# Fitting a helical minibinder to a DUF4258 protein

The chemical problem at this site was to cover exposed leucine, valine and alanine side chains lying among lysine, glutamate and serine. Burying nonpolar surface generally favors association, whereas burying a polar group without a partner carries a cost. The target was a DUF4258 domain-containing protein from Cyanophyceae, and the binder had 75 residues. Every structure and effect described here was predicted, and none was measured.

Target sequence: MTQHLSDYQNRSIRLSKERLAHILEHPEMVELASQIAKVLQEPQVVRQSSSDRRVQLYYCYYEQSMVGAKWLCVVVKHLPDDALIITAYLTDKIKQGVDLWQNQ

Starting binder: DNDEDDFSFEIWILEIMVELAEEKNKKEFIKIAKRLLTKLLKRIENSDEDYDDLIKEVKKLLKELKKIKKKLKKQ

The binder's first helix laid Phe9, Trp12, Ile13, Ile16, Met17 and Leu20 against the target, while Phe29 and Ile32 of its second helix met target Val30. Each design was compared with the baseline, the best sequence so far. Changes always refer to binder residues.

## The aromatic and aliphatic face of the first helix

The predicted verdict on Trp12Asn/Arg35His was destabilizing for binding. Binder Trp12 had spanned target Met1, Gln3, Leu15, Ser16, Lys17 and Leu20, and Arg35 had formed a salt bridge with target Glu31. The new design could not be placed reliably on the target. Losing either the broad ring or the charge pair could have been responsible.

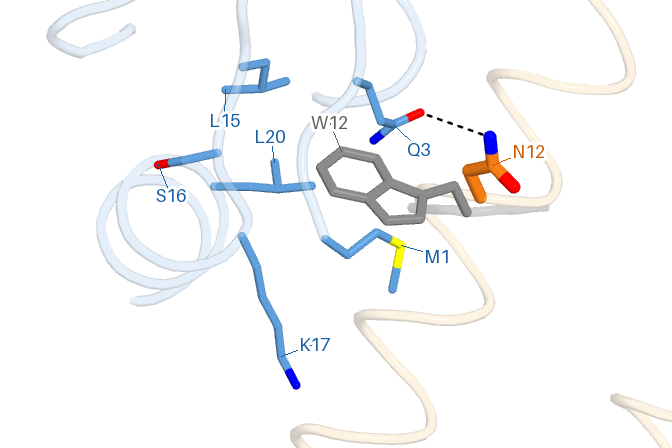
Trp12Asn is shown with the old side chain in gray, the new one in orange, and target residues including Met1, Leu15 and Lys17 in blue. The close-ups each come from a single predicted structure, whose polar contacts are dashed; the text follows the consensus of the predictions, so the two can differ.

With Phe9Met/Ile16Tyr, predicted binding went down sharply. Phe9 had rested against target Leu5, Leu15, Ser34 and Ala37, and Ile16 against target Lys17 and Leu20. No dependable complex emerged. A flexible chain had replaced one ring and a bulky ring had appeared elsewhere, and their effects could not be separated.

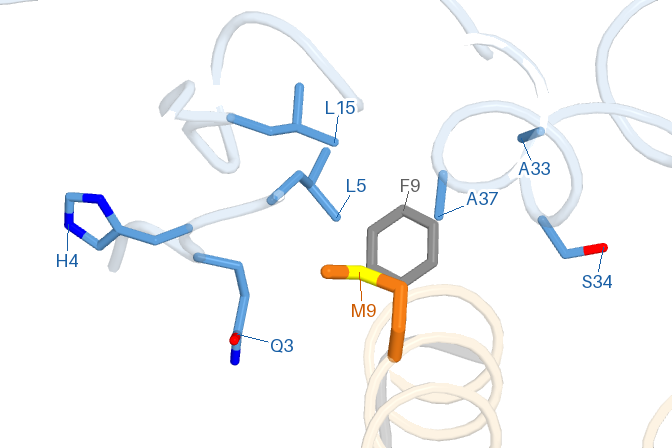
Phe9Met is shown beside target Leu5, Leu15, Ser34 and Ala37.

The modeled complex suggested that Ile16Thr left binding about unchanged. Threonine, also branched near the backbone but smaller and partly polar, kept target Lys17 and Leu20 and added Ala21 and Leu24. Isoleucine's full nonpolar bulk seemed unnecessary here, but the baseline stayed.

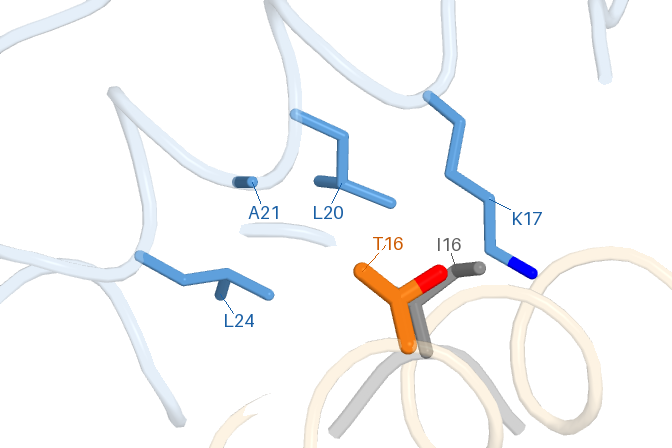
Ile16Thr is shown with target Lys17, Leu20, Ala21 and Leu24.

Versus the baseline, Phe9Tyr/Ile16Val was predicted to bind about equally well and was not adopted. Tyr9 gave up target Leu15 but kept Leu5, Ser34 and Ala37, and it hydrogen-bonded to the backbone of target Ala33, which may have offset the loss. Val16 reached the same residues as threonine had.

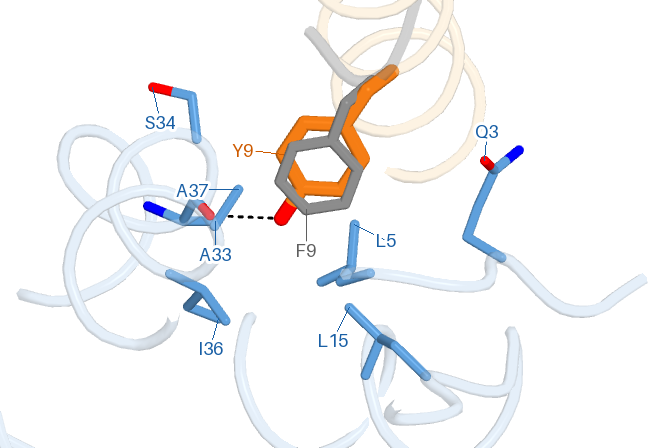
Phe9Tyr is shown with target Leu5, Leu15, Ala33, Ser34 and Ala37.

Trp12Tyr was judged destabilizing in the computed complex. Tyrosine hydrogen-bonded to the backbone of target Met1 and still touched Gln3 and Leu20, but lost Leu15, Ser16 and Lys17. Binder Ile13 picked up target Leu24, and Ile16 picked up target Ala21 and Leu24. These gains apparently could not replace the coverage of tryptophan's fused rings.

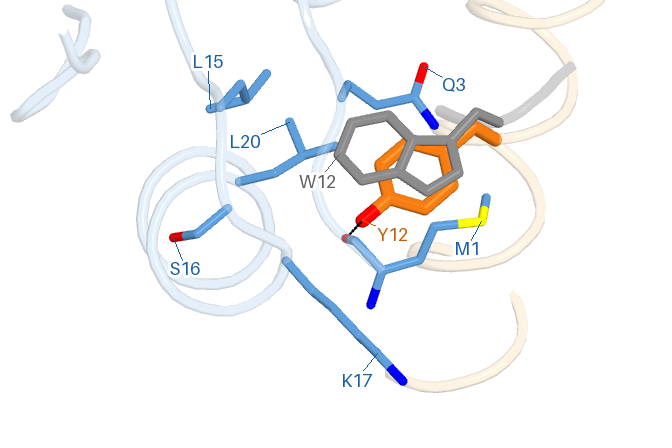
Trp12Tyr is shown with target Met1, Gln3, Leu15, Ser16, Lys17 and Leu20.

For Ile13Met/Ile16Tyr, expected binding fell steeply. Ile13 had sat among target Leu20, Ala33 and Ser34, and Ile16 beside target Lys17 and Leu20, but the new arrangement was uncertain. Both designs containing Tyr16 fared badly, suggesting crowding, although tyrosine was never tested alone there.

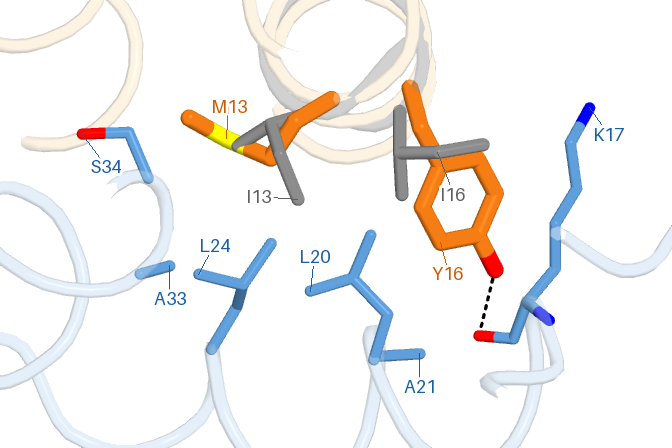
Ile13Met/Ile16Tyr is shown near target Lys17, Leu20, Ala33 and Ser34.

Modeling indicated that Ile13His loosened binding. Histidine kept target Ala33, traded Leu20 and Ser34 for Leu24, and hydrogen-bonded to the backbone of target Val30, while binder Ile32 gained target Glu31. A flat, polar ring probably suited this spot less well than a branched hydrocarbon.

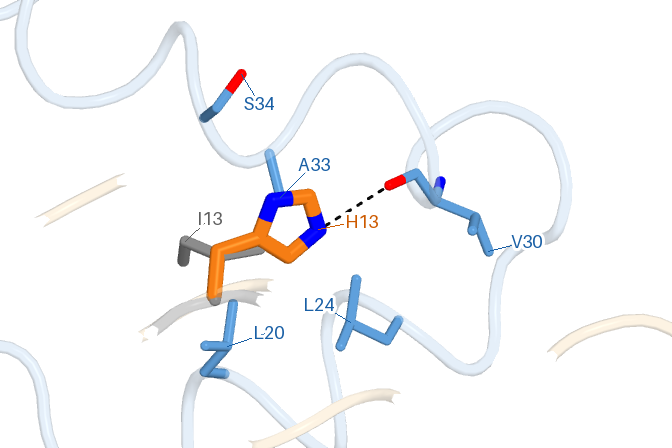
Ile13His is shown with target Leu20, Leu24, Val30, Ala33 and Ser34.

Ile13Glu/Glu19Met was predicted to be a much weaker binder than the baseline, with no trustworthy bound position. It put a carboxylate where isoleucine had met target Leu20 and Ala33, and removed the salt bridge from binder Glu19 to target Lys17. Burying a charge and breaking an ion pair were both plausible costs.

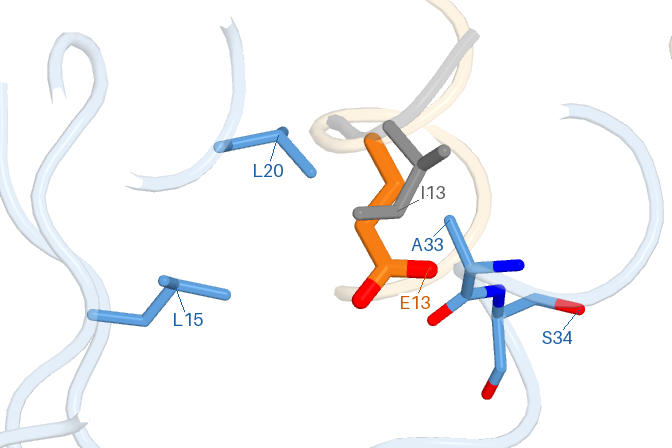
Ile13Glu, laid onto the earlier design's pose, is shown with target Leu15, Leu20, Ala33 and Ser34.

The computed effect of Ile16Asn was roughly neutral, so the starting sequence remained the baseline. Asparagine touched target Lys17 and Leu20 just as isoleucine had. With the threonine and valine results, this suggested that modest size mattered more than polarity at position 16.

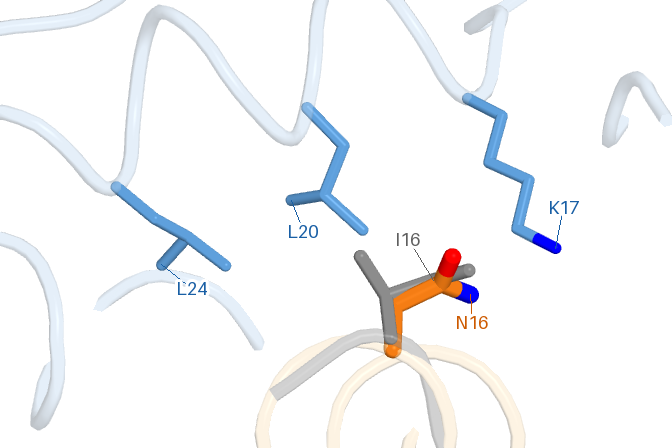
Ile16Asn is shown with target Lys17, Leu20 and Leu24.

## The surface around target Leu20 and Leu24

With Leu20Ala, predicted binding went down. Binder Leu20 had covered target Ala21 and Leu24, whereas alanine made no lasting contact. A salt bridge appeared between binder Lys24 and target Glu25, but a lone methyl group probably left too much nonpolar surface uncovered.

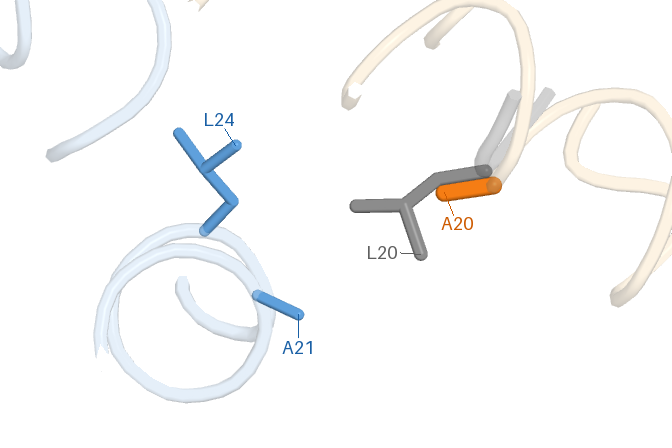
The binder's Leu20Ala is shown facing target Ala21 and Leu24.

The model suggested that Ile13Val/Leu20Val tightened binding, and this became the baseline. Val13 retained target Leu20, Ala33 and Ser34, while Val20 kept target Ala21 and released Leu24. Binder Ile16 now reached target Ala21 and Leu24, and Phe29 reached target Pro27. Shorter branched side chains may have let the helices settle more snugly, though neither change could be credited alone.

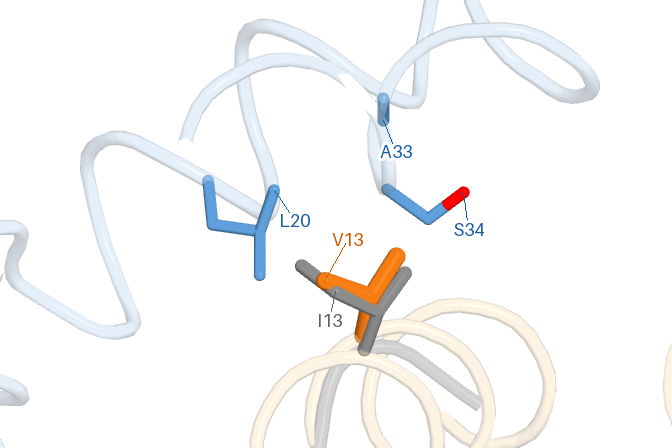
Ile13Val is shown with target Leu20, Ala33 and Ser34.

## The target's strands and Lys17

Against this baseline, Trp12Phe was predicted to be the weaker binder. Phenylalanine held target Met1, Gln3 and Leu20 but lost Leu15, Ser16 and Lys17. Tyrosine had lost the same residues, so a single ring seemed to cover this broad patch less fully.

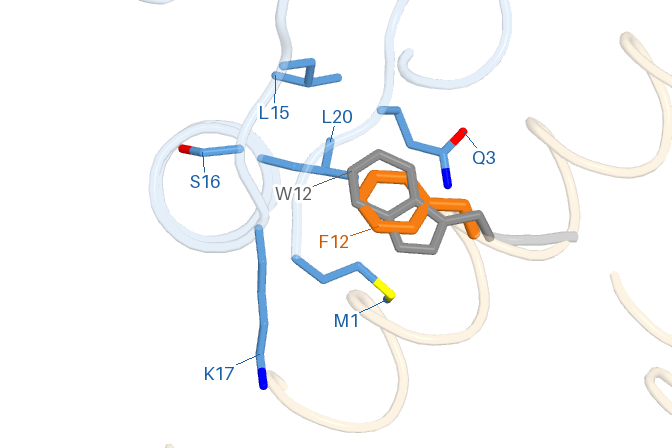
Trp12Phe is shown with target Met1, Gln3, Leu15, Ser16, Lys17 and Leu20.

Phe9Lys/Ile32Leu was computed to be strongly destabilizing, and no convincing complex formed. A charged chain replaced the ring that had lain on target Leu5, Leu15, Ser34 and Ala37, while an isomer replaced the isoleucine on target Val30. Lysine was the likelier culprit on chemical grounds, but it was not isolated.

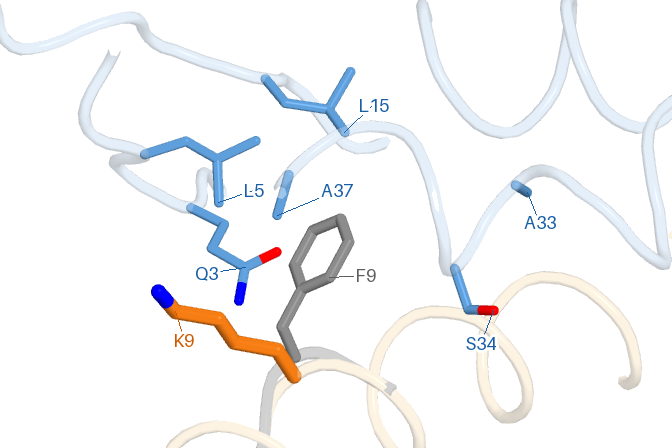
Phe9Lys is shown beside target Leu5, Leu15, Ser34 and Ala37.

With Ile16Thr/Ala21Ile, expected binding rose, and both changes were carried forward. Thr16 kept target Leu20, Ala21 and Leu24 and now hydrogen-bonded to target Lys17. Binder Glu15 gained a salt bridge to that lysine, and Phe29 touched target Glu25. Binder position 21 had no stable contact before or after. Since threonine alone had been neutral earlier, the gain may have depended on Ile21 or the two valines.

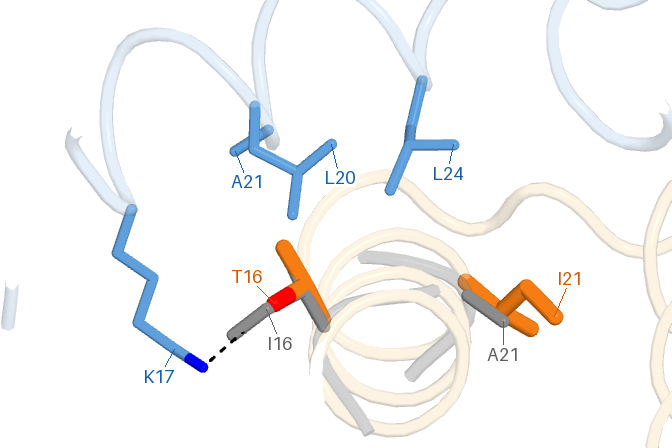
Ile16Thr/Ala21Ile is shown with target Lys17, Leu20, Ala21 and Leu24.

## The Pro27 and Val30 rim and the adjoining face

Modeling suggested that Phe29Glu tightened binding, making it the next baseline. Phenylalanine had lain against target Glu25, Pro27 and Val30, whereas glutamate only grazed Pro27 and Val30. Binder Lys26 gained a hydrogen bond to the backbone of target Glu25. Removing the ring may have made room for that approach, but the contacts explained the gain only partly.

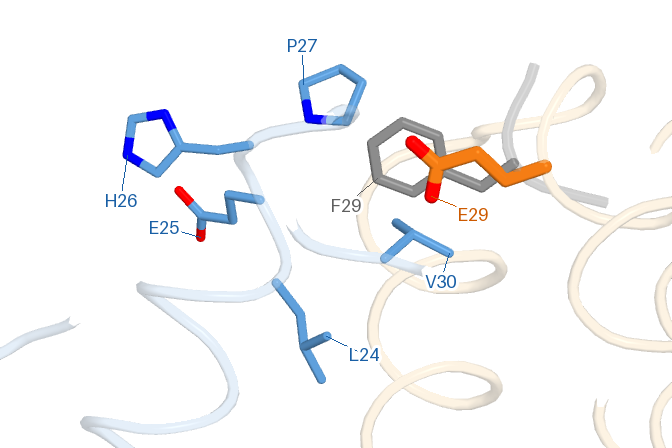
Phe29Glu is shown with target Glu25, Pro27 and Val30.

Trp12Phe/Thr16Val was predicted to bind about as well as the baseline, which was retained. Phe12 lost target Leu15 and Ser16 but this time kept Lys17. Val16 held target Leu20, Ala21 and Leu24, while the hydrogen bond to Lys17 and binder Glu15's salt bridge disappeared. These losses did not explain the even result, which suggested that the cost of Phe12 depended on its surroundings.

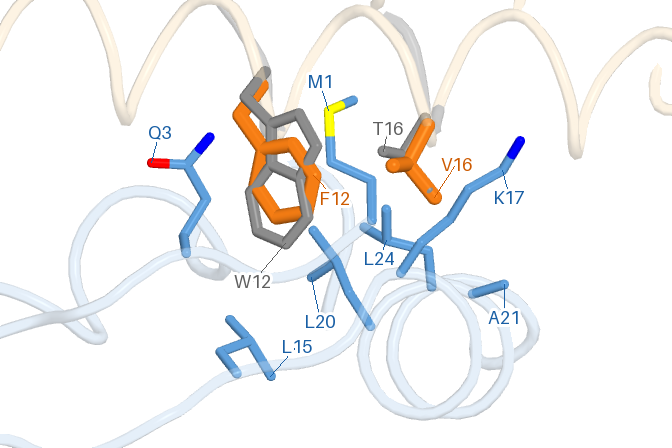
Trp12Phe/Thr16Val is shown with target Met1, Leu15, Lys17, Leu20 and Leu24.

The predicted verdict on Val13Ile/Glu28Arg was destabilizing. Ile13 touched target Leu20, Ala33 and Ser34, as valine had, and neither residue at position 28 engaged the target consistently. Binder Ile32 even gained target Met66. The contacts left the decline unexplained, and either extra bulk or charge reversal could have contributed.

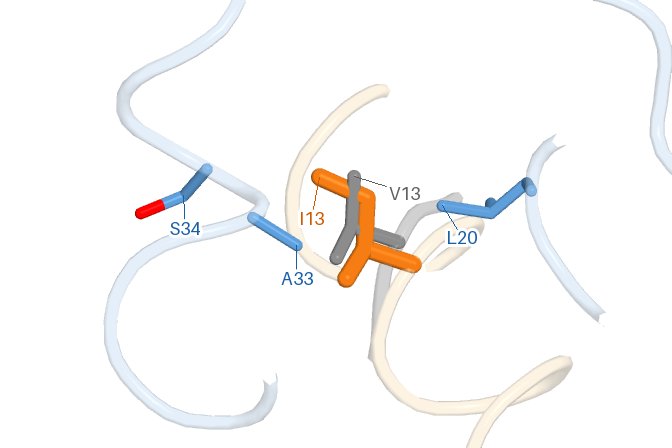
Val13Ile is shown with target Leu20, Ala33 and Ser34.

With Met17Ala, computed binding went up, and the change was kept. Methionine had pressed against target Leu24 and Val30, which alanine only brushed. Binder Thr16 now packed against target Lys17, and binder Glu28 and Glu29 against target Pro27. The long side chain may have been holding its neighbors away from the target.

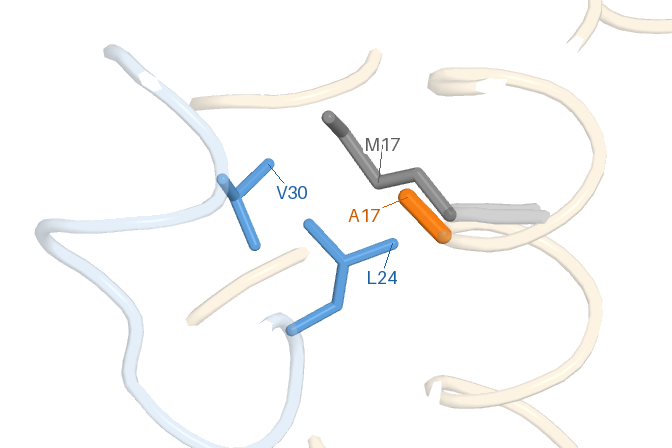
Met17Ala is shown with target Leu24 and Val30.

## What the target asks of a binder

The best design combined Ile13Val/Ile16Thr/Met17Ala/Leu20Val/Ala21Ile/Phe29Glu. It was predicted to bind far better than the starting sequence, with a confidently modeled interface.

Final binder: DNDEDDFSFEIWVLETAVEVIEEKNKKEEIKIAKRLLTKLLKRIENSDEDYDDLIKEVKKLLKELKKIKKKLKKQ

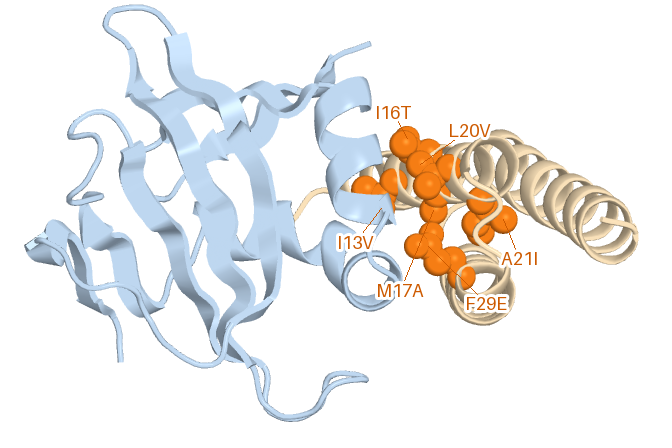
The final complex is shown with the target in pale blue, the binder in pale orange, and side chains that differ from the start as orange spheres.

The predictions favored aromatic anchors at binder positions 9 and 12. Phe9 covered target Leu5, Leu15, Ser34 and Ala37, with tyrosine tolerated in one pairing, and Trp12 spread from target Met1 to Leu20 more fully than any single ring.

Further along the helix, they favored compact side chains: valine at 13 against target Leu20 and Ala33, threonine at 16 beside target Lys17, alanine at 17, and valine at 20 over target Ala21 and Leu24. Around the edge, binder Glu19 paired with target Lys17, Lys26 bonded to the backbone of target Glu25, and glutamate was preferred to phenylalanine at 29. Binder Ile32 and Leu36 covered target Val30 and Glu31.

The predictions argued against histidine at 13, alanine at 20 and, in most settings, anything smaller than tryptophan at 12. From paired changes only, they also cautioned against tyrosine at 16, a nonaromatic residue at 9, and methionine or glutamate at 13.